Target, a winged helix-turn-helix transcriptional regulator from Gelidibacter: MKQQFSKYANSTAKNNFNYCRTCYNHLAGVVGVAITGAMVKRDYLKKLETAYLVTKKGWEWFSQFDISENDFNKSRRAVSRQCIDGTERRPHLAGQLGDKLLEKMLHRGWFKKIENSRELKVTSEGRQALHSYLGMDL

Starting design, a 65-residue minibinder: QMTLDELVDLVDNGEDIDYMVEEVGVPEELLLAIHDSDDDEELEAFYEKYGDNPEEMYEEYRRRQ

Predicted structure:
């Protein structure tokens, strides 16, 4: 009884949260999974068992955002890995590269942060940019 | 109960934060503090002191930032 009431009251807010949010410092939700899938489809990333191989074409694509392979260091965190999205149950790009890409996208105004939440809003500029760079229709 | 080293490994290489909160039952604040930390020695000291009370740990970590 108690869960049913709470779930119904928050279903629109939960749908917005599931659509576009952060997982730690990288993009997640419907949008995060779609962006990652678009990069795999365009051969910027190759799916391995638990990680991604960033292809030469991929590094050229990331360079448009001032992201270079040499920007990443040896740390406990991988450069690029698969993170299985908690709501979509499909991979989204994680690791140092995932964090840096989100940083660049936020700086360019493609997403807006929601106060006191991991939810993100995709801006009009973000929709246009994702269409232009990745062929996505949001 | 997980050790800090196990939690750090799960944050760095494991499941997304929503899975960790909903299915494993780890407080979101603890997971964020682990991920945001660049100083493993400081984080370990916080965890040793507040590990049984993760909300207190996260609040104290935030106060010192």
């Amino acid at each position: 009884m108690k869960q049913q009431f709470s779930k119904y009251a928050n279903s629109t807010a939960k749908n917005n949260f599931n659509y576009c949010r952060t997982c730690y410092n990288h993009l997640a939700g419907v949008v995060g999974v779609a962006i990652t899938g678009a990069m795999v489809k365009r051969d910027y990333l190759k799916k391995l068992e638990t990680a991604y191989l960033v292809t030469k074409k991929g590094w050229e694509w990331f360079s448009q955002f001032d992201i270079s392979e040499n920007d990443f260091n040896k740390s406990r965190r991988a450069v690029s890995r698969q993170c299985i999205d908690g709501t979509e149950r499909r991979p989204h790009l994680a690791g140092q590269l995932g964090d840096k890409l989100l940083e660049k996208m936020l700086h360019r105004g493609w997403f807006k942060k929601i106060e006191n939440s991991r939810e993100l809003k995709v801006t009009s500029e973000g929709r246009q940019a994702l269409h232009s760079y990745l062929g996505m229709d949001l | 109960q997980m050790t800090l080293d196990e939690l750090v490994d799960l944050v760095d290489n494991g499941e997304d934060i929503d899975y960790m909160v909903e299915e494993v039952g780890v407080p979101e604040e603890l997971l964020l503090a682990i991920h945001d930390s660049d100083d493993d020695e400081e984080l370990e000291a916080f965890y040793e002191k507040y590990g049984d009370n993760p909300e207190e740990m996260y609040e104290e970590y935030r106060r010192r930032q």

The site on the target was rich in arginine. Its Arg21, Arg76, Arg89 and Arg118 formed salt bridges with acidic binder side chains, while its Tyr24 offered a packing surface to the binder's Val11, Ile17, Leu31, Leu32 and His35. Nothing was tested at the bench: all structures and effects on binding were model predictions.

## Round 1

D12P+D18E+E28D sharply decreased predicted affinity relative to the start. Binder Asp12 had paired with target Arg76, Asp18 with target Arg21 and Arg118, and Glu28 with target Arg118. The variant could not be placed reliably. Proline may have distorted the first helix, and acids of altered length may have missed their partners.

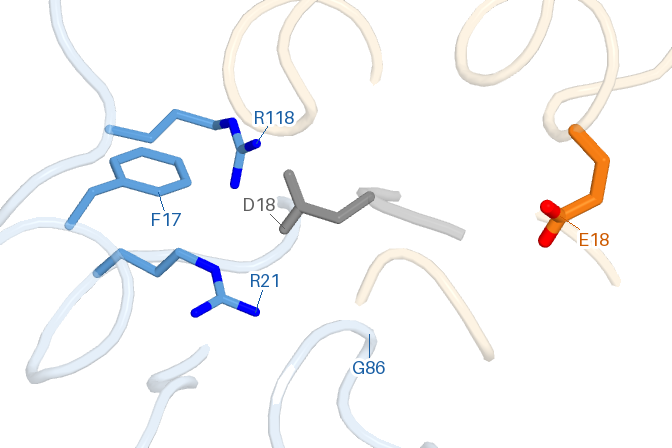
D18E laid onto the earlier pose, with the old side chain gray, the new one orange, and target residues including Arg21 and Arg118 blue. Here and below, any dashes link polar atoms that lie close in one sampled model; only those that persist from model to model count as bonds in the text.

## Round 2

D12Y+E15F+I34Q was far inferior by the score, and its pose was uncertain. The aromatic rings replaced carboxylates that had paired with target Arg76 and Arg89, plausibly a poor trade at so basic a site.

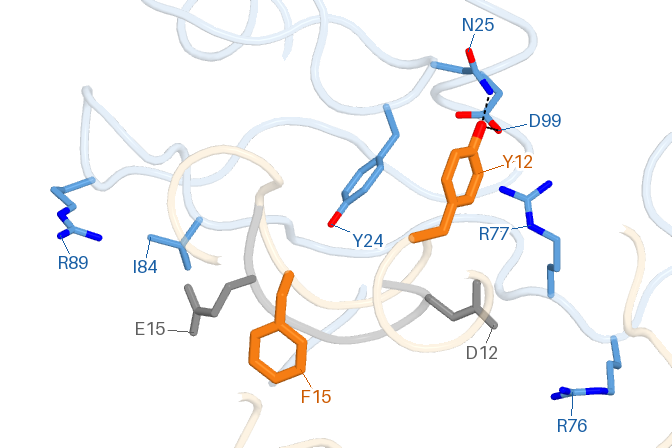
D12Y+E15F with target residues including Tyr24, Arg76, Ile84 and Arg89.

## Round 3

With E15M+D18E+H35S, predicted binding was much weaker. No dependable complex emerged, but serine was probably too small to replace binder His35, which had rested against target Tyr24, Asn25 and Arg77.

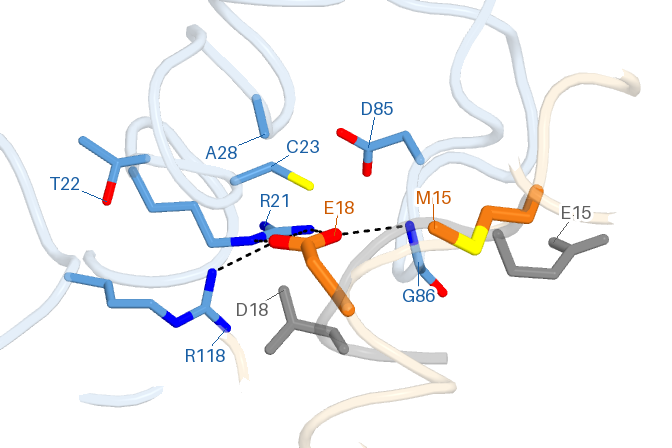
D18E+E15M with target residues including Arg21, Asp85 and Arg118.

## Round 4

D12S+D18E+E28R was expected to hurt badly. Although the new contacts were unresolved, it removed an acidic partner of target Arg76 and put a positive charge where binder Glu28 had met target Arg118, inviting repulsion.

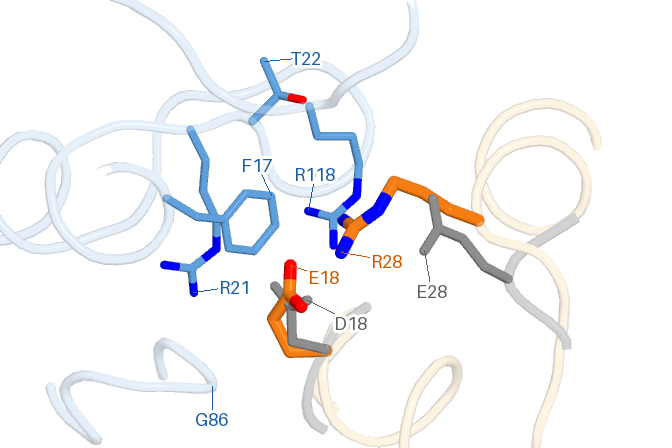
D18E+E28R laid onto the earlier pose, near target Arg21 and Arg118.

## Round 5

Predicted affinity decreased steeply with D12N+D18N+L31T, which gave no trustworthy pose. The amides lacked the charge that had engaged target Arg76, Arg21 and Arg118, and threonine offered target Tyr24 less nonpolar surface than leucine had.

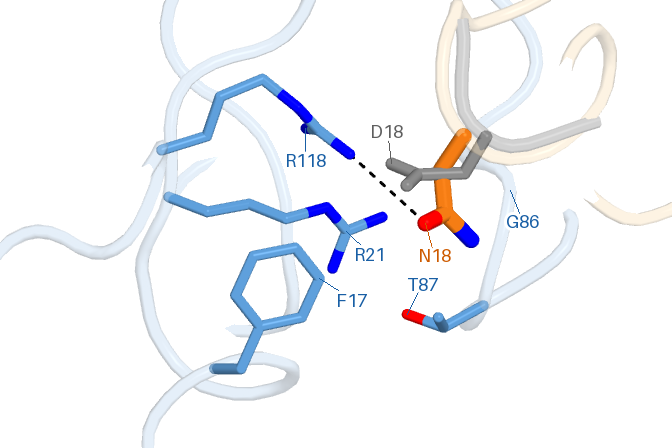
D18N with target residues including Phe17, Arg21 and Arg118.

## Round 6

V11A+N13S+D18N was inferior to the start by the score. Binder Ala11 only grazed target Tyr24, and binder Asn18 traded the aspartate's salt bridges for a hydrogen bond to target Arg118. Binder His35 also let go of target Asn25. New backbone hydrogen bonds to target Ile84 apparently did not compensate.

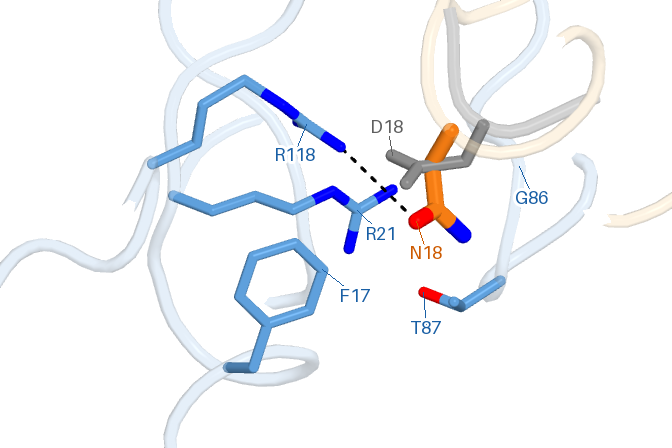
D18N beside target Arg21, Gly86 and Arg118.

## Round 7

V11D+E15S+D18E made predicted binding far weaker and left the binder's placement in doubt. A charge where valine had lain against target Tyr24 may have been costly to bury, and serine could not keep the salt bridge to target Arg89.

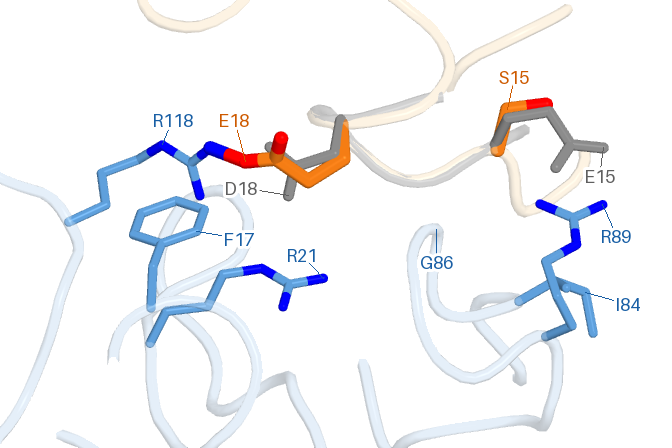
D18E+E15S near target Arg21, Arg89 and Arg118.

## Round 8

D18N+D36N+E59R increased predicted affinity and became the current lead. Binder Asn36 hydrogen-bonded to target Asn25, which aspartate had scarcely reached, and binder His35 gained a hydrogen bond to target Asp99. Binder Asn18 again held target Arg118 by a hydrogen bond alone, and binder Arg59 made no lasting contact. The new bonds may have outweighed the lost salt bridges.

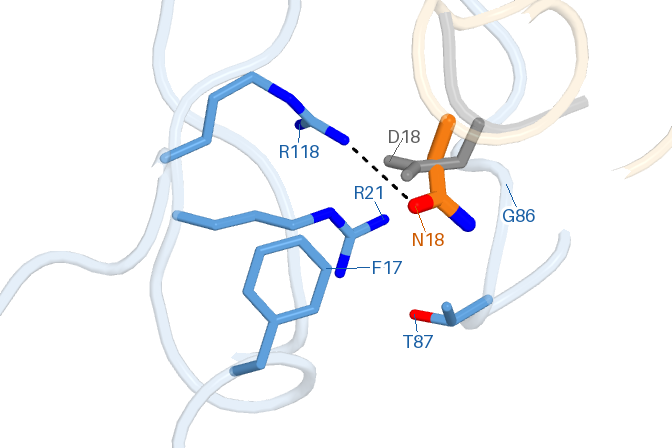
D18N near target Arg21, Thr87 and Arg118.

## Round 9

Against this new lead, V11T+N13Y+D16G was far inferior by the score. Binder Asp16 had nestled among target Cys23, Asp85, Gly86 and His92, bonding to the Gly86 backbone. Glycine removed that side chain and perhaps loosened the loop, though no reliable structure was available to show it.

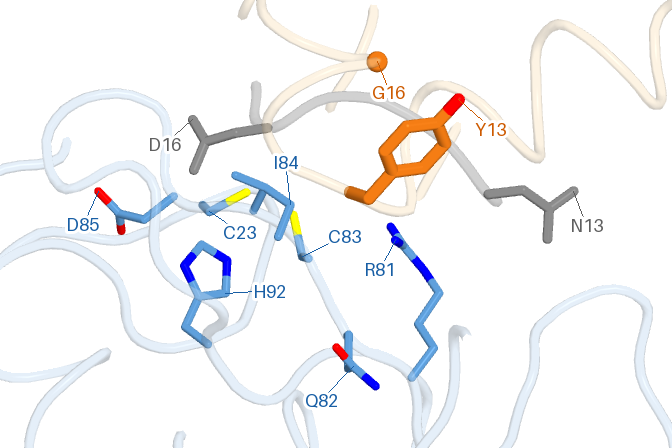
D16G+N13Y laid onto the earlier pose, near target Cys23, Arg81, Asp85 and His92.

## Round 10

Predicted binding was stronger with E15M+N18D+L32Q, and all three substitutions were carried forward. The binder's restored Asp18 again bridged target Arg21 and Arg118. Its Met15 lay against target Ile84, replacing a glutamate that by then made only glancing contacts. Its Gln32 kept leucine's packing with target Tyr24 and added a hydrogen bond to target Asn25, a fitting role for a polar tip on a nonpolar stem.

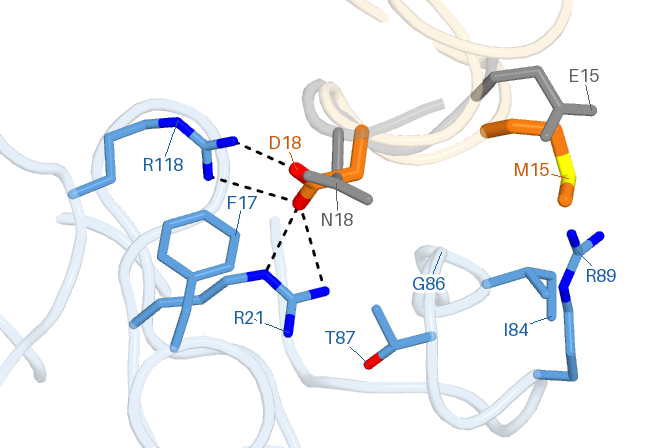
N18D+E15M near target Arg21, Ile84, Arg89 and Arg118.

## Round 11

S37T+D40E+G51V left predicted affinity essentially unchanged, so the current lead stayed. Binder Thr37 kept serine's backbone hydrogen bond to target Arg76, and the other two positions had no persistent contact. Binder Asp38 gained a salt bridge to that arginine, without evident net benefit.

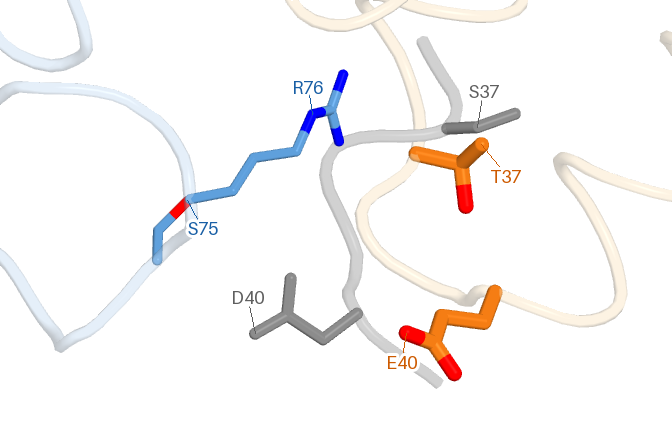
S37T+D40E beside target Ser75 and Arg76.

## Round 12

A33E+S37T+G51V was superior by the score and became the current lead. Binder Asp38 again paired with target Arg76, and the binder's terminal Gln65 now settled against target Asn116 and Ser117. This variant differed from the previous one only in carrying Glu33 and retaining Asp40. Neither touched the target steadily, so their contacts did not explain the difference.

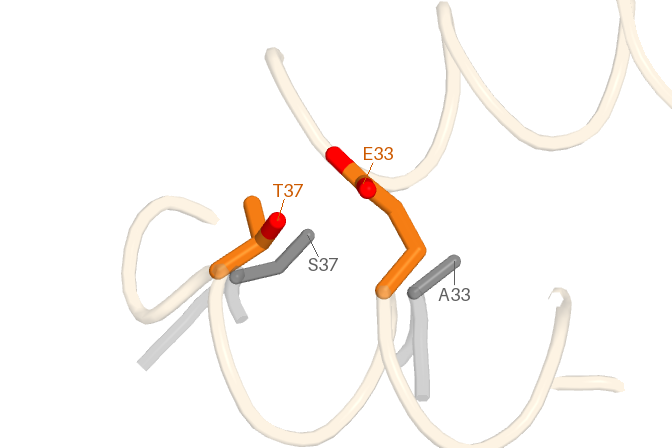
S37T+A33E, with no target residue near enough to be drawn.

## Round 13

N13Y+D18A+Q32E decreased predicted affinity. Binder Ala18 could not form salt bridges with target Arg21 and Arg118, and binder Glu32 lost glutamine's hold on target Tyr24 and Asn25. Either loss could have accounted for the decline; binder Tyr13 merely brushed the target.

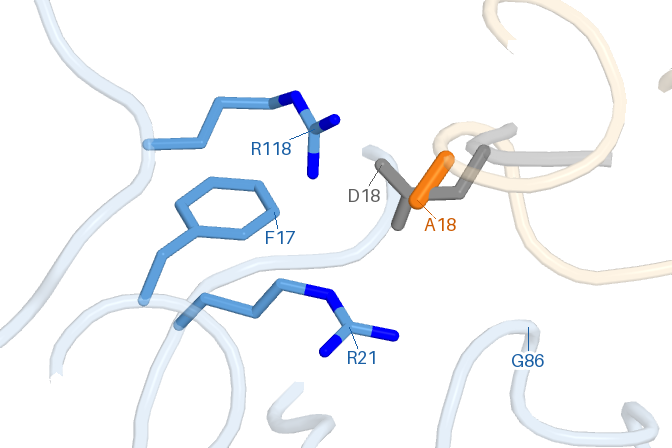
D18A with target Phe17, Arg21, Gly86 and Arg118.

## Round 14

For I17T+Y19R+N36E, predicted binding was much weaker. Binder Thr17 still met target Tyr24 but lost isoleucine's contact with target Cys23. Binder Arg19 brought a like charge near target Arg89, and binder Glu36 gave up the hydrogen bond to target Asn25. Each was a plausible cost.

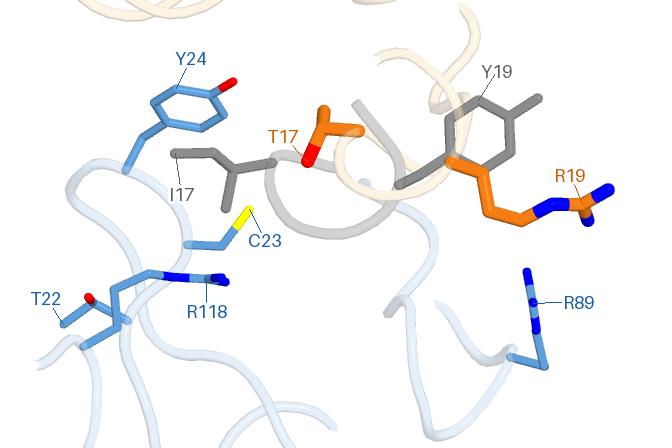
I17T+Y19R near target Cys23, Tyr24 and Arg89.

## Round 15

M15E+D16E+I34Q was expected to hurt greatly, and its contacts could not be established. Binder Asp16 had fitted against target Cys23, Cys83 and Asp85. A longer acid may have lost the bond to the target's Gly86 backbone while still facing the negative charge of Asp85.

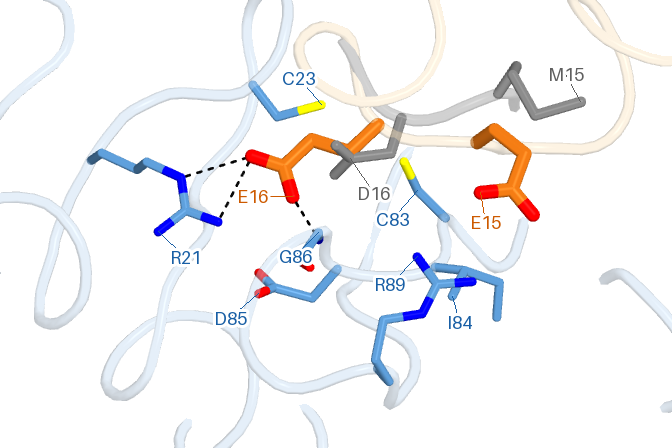
D16E+M15E near target Cys23, Cys83, Ile84, Asp85 and Gly86.

## Round 16

E28D+D38A+Q65N brought a large decrease in predicted affinity. Each binder side chain was shortened and fell away from its partners: Asp28 from target Arg118, Ala38 from target Arg76, and Asn65 from target Asn116 and Ser117. Reach seemed to matter even where the functional group was conserved.

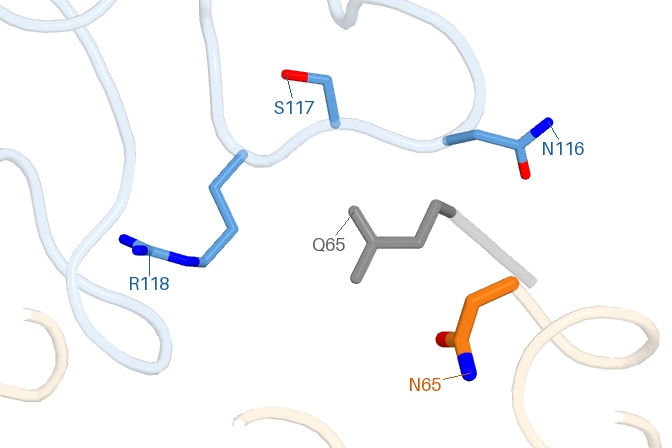
Q65N with target Asn116, Ser117 and Arg118.

## Round 17

By the score, D12E+N13Y+Q32L was far inferior to the current lead. Binder Glu12 lay against target Arg77 instead of pairing with target Arg76, which also lost its salt bridge to binder Asp38. Binder Leu32 still covered target Tyr24 but could not hydrogen-bond to target Asn25. These polar losses probably contributed.

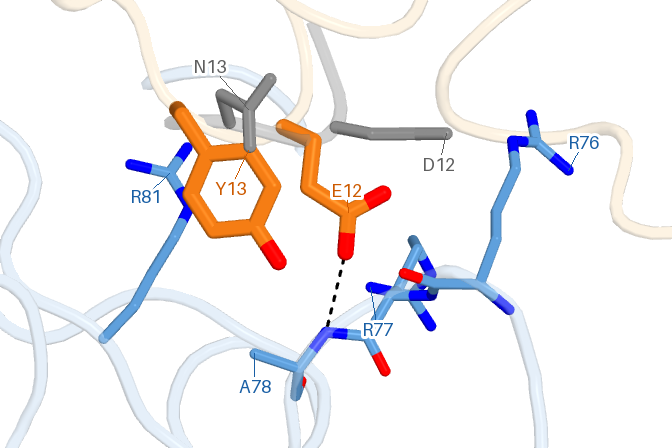
D12E+N13Y with target Arg76, Arg77, Ala78 and Arg81.

## Round 18

I17N+T37D+D38K gave much weaker predicted binding and no credible pose. Asparagine put a polar group where isoleucine had covered target Cys23 and Tyr24, and lysine reversed a charge that had paired with target Arg76. Both were likely liabilities.

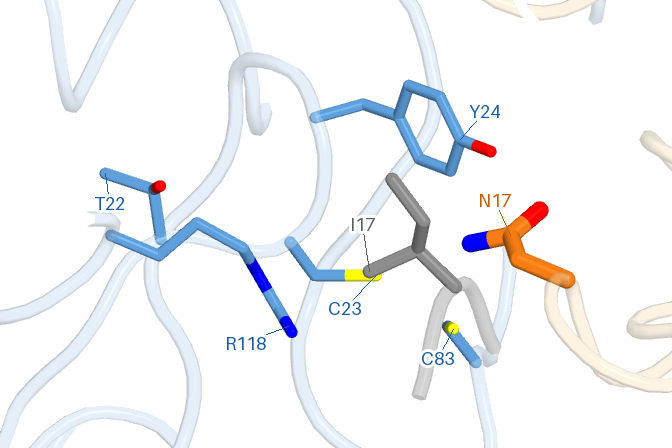
I17N with target residues including Cys23, Tyr24 and Cys83.

## What the target favored

The best design overall came from round 12: QMTLDELVDLVDNGMDIDYMVEEVGVPEELLQEIHNTDDDEELEAFYEKYVDNPEEMYREYRRRQ

It carried E15M+L32Q+A33E+D36N+S37T+G51V+E59R, was far superior to the start by the score, and had a confidently modelled interface.

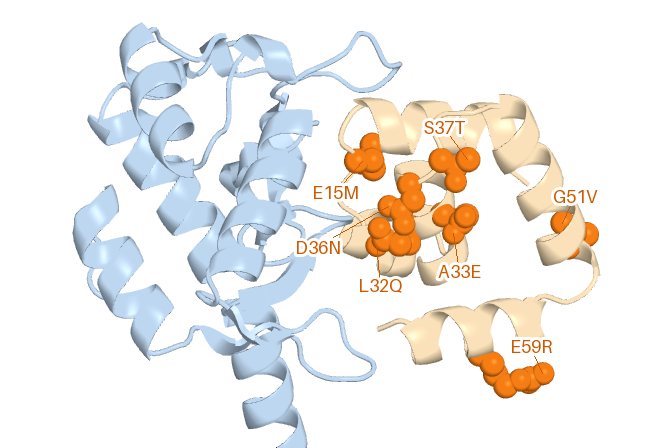
The final complex, with the target pale blue, the binder pale orange and side chains that differ from the start as orange spheres.

The predictions favored acids of the appropriate length opposite the target's arginines: binder Asp12 and Asp38 at Arg76, binder Asp18 at Arg21 and Arg118, and binder Glu28 at Arg118. Asparagine was tolerated at binder position 18 in one combination, whereas every variant with glutamate there fared far worse.

Around target Tyr24 they favored nonpolar packing from binder Val11 and Ile17, bordered by binder Gln32, His35 and Asn36, which supplied hydrogen bonds to target Asn25 and Asp99. The binder's first loop did best with Met15 and a short Asp16 bonded to the target's Gly86 backbone, and its tail with Gln65 reaching target Asn116 and Ser117.

The predictions disfavored positive charges facing the arginines, small or polar replacements at binder positions 11 and 17, and every replacement tried for binder Asp12 or Asp16. Because substitutions always came in groups, these preferences for individual positions remained inferences.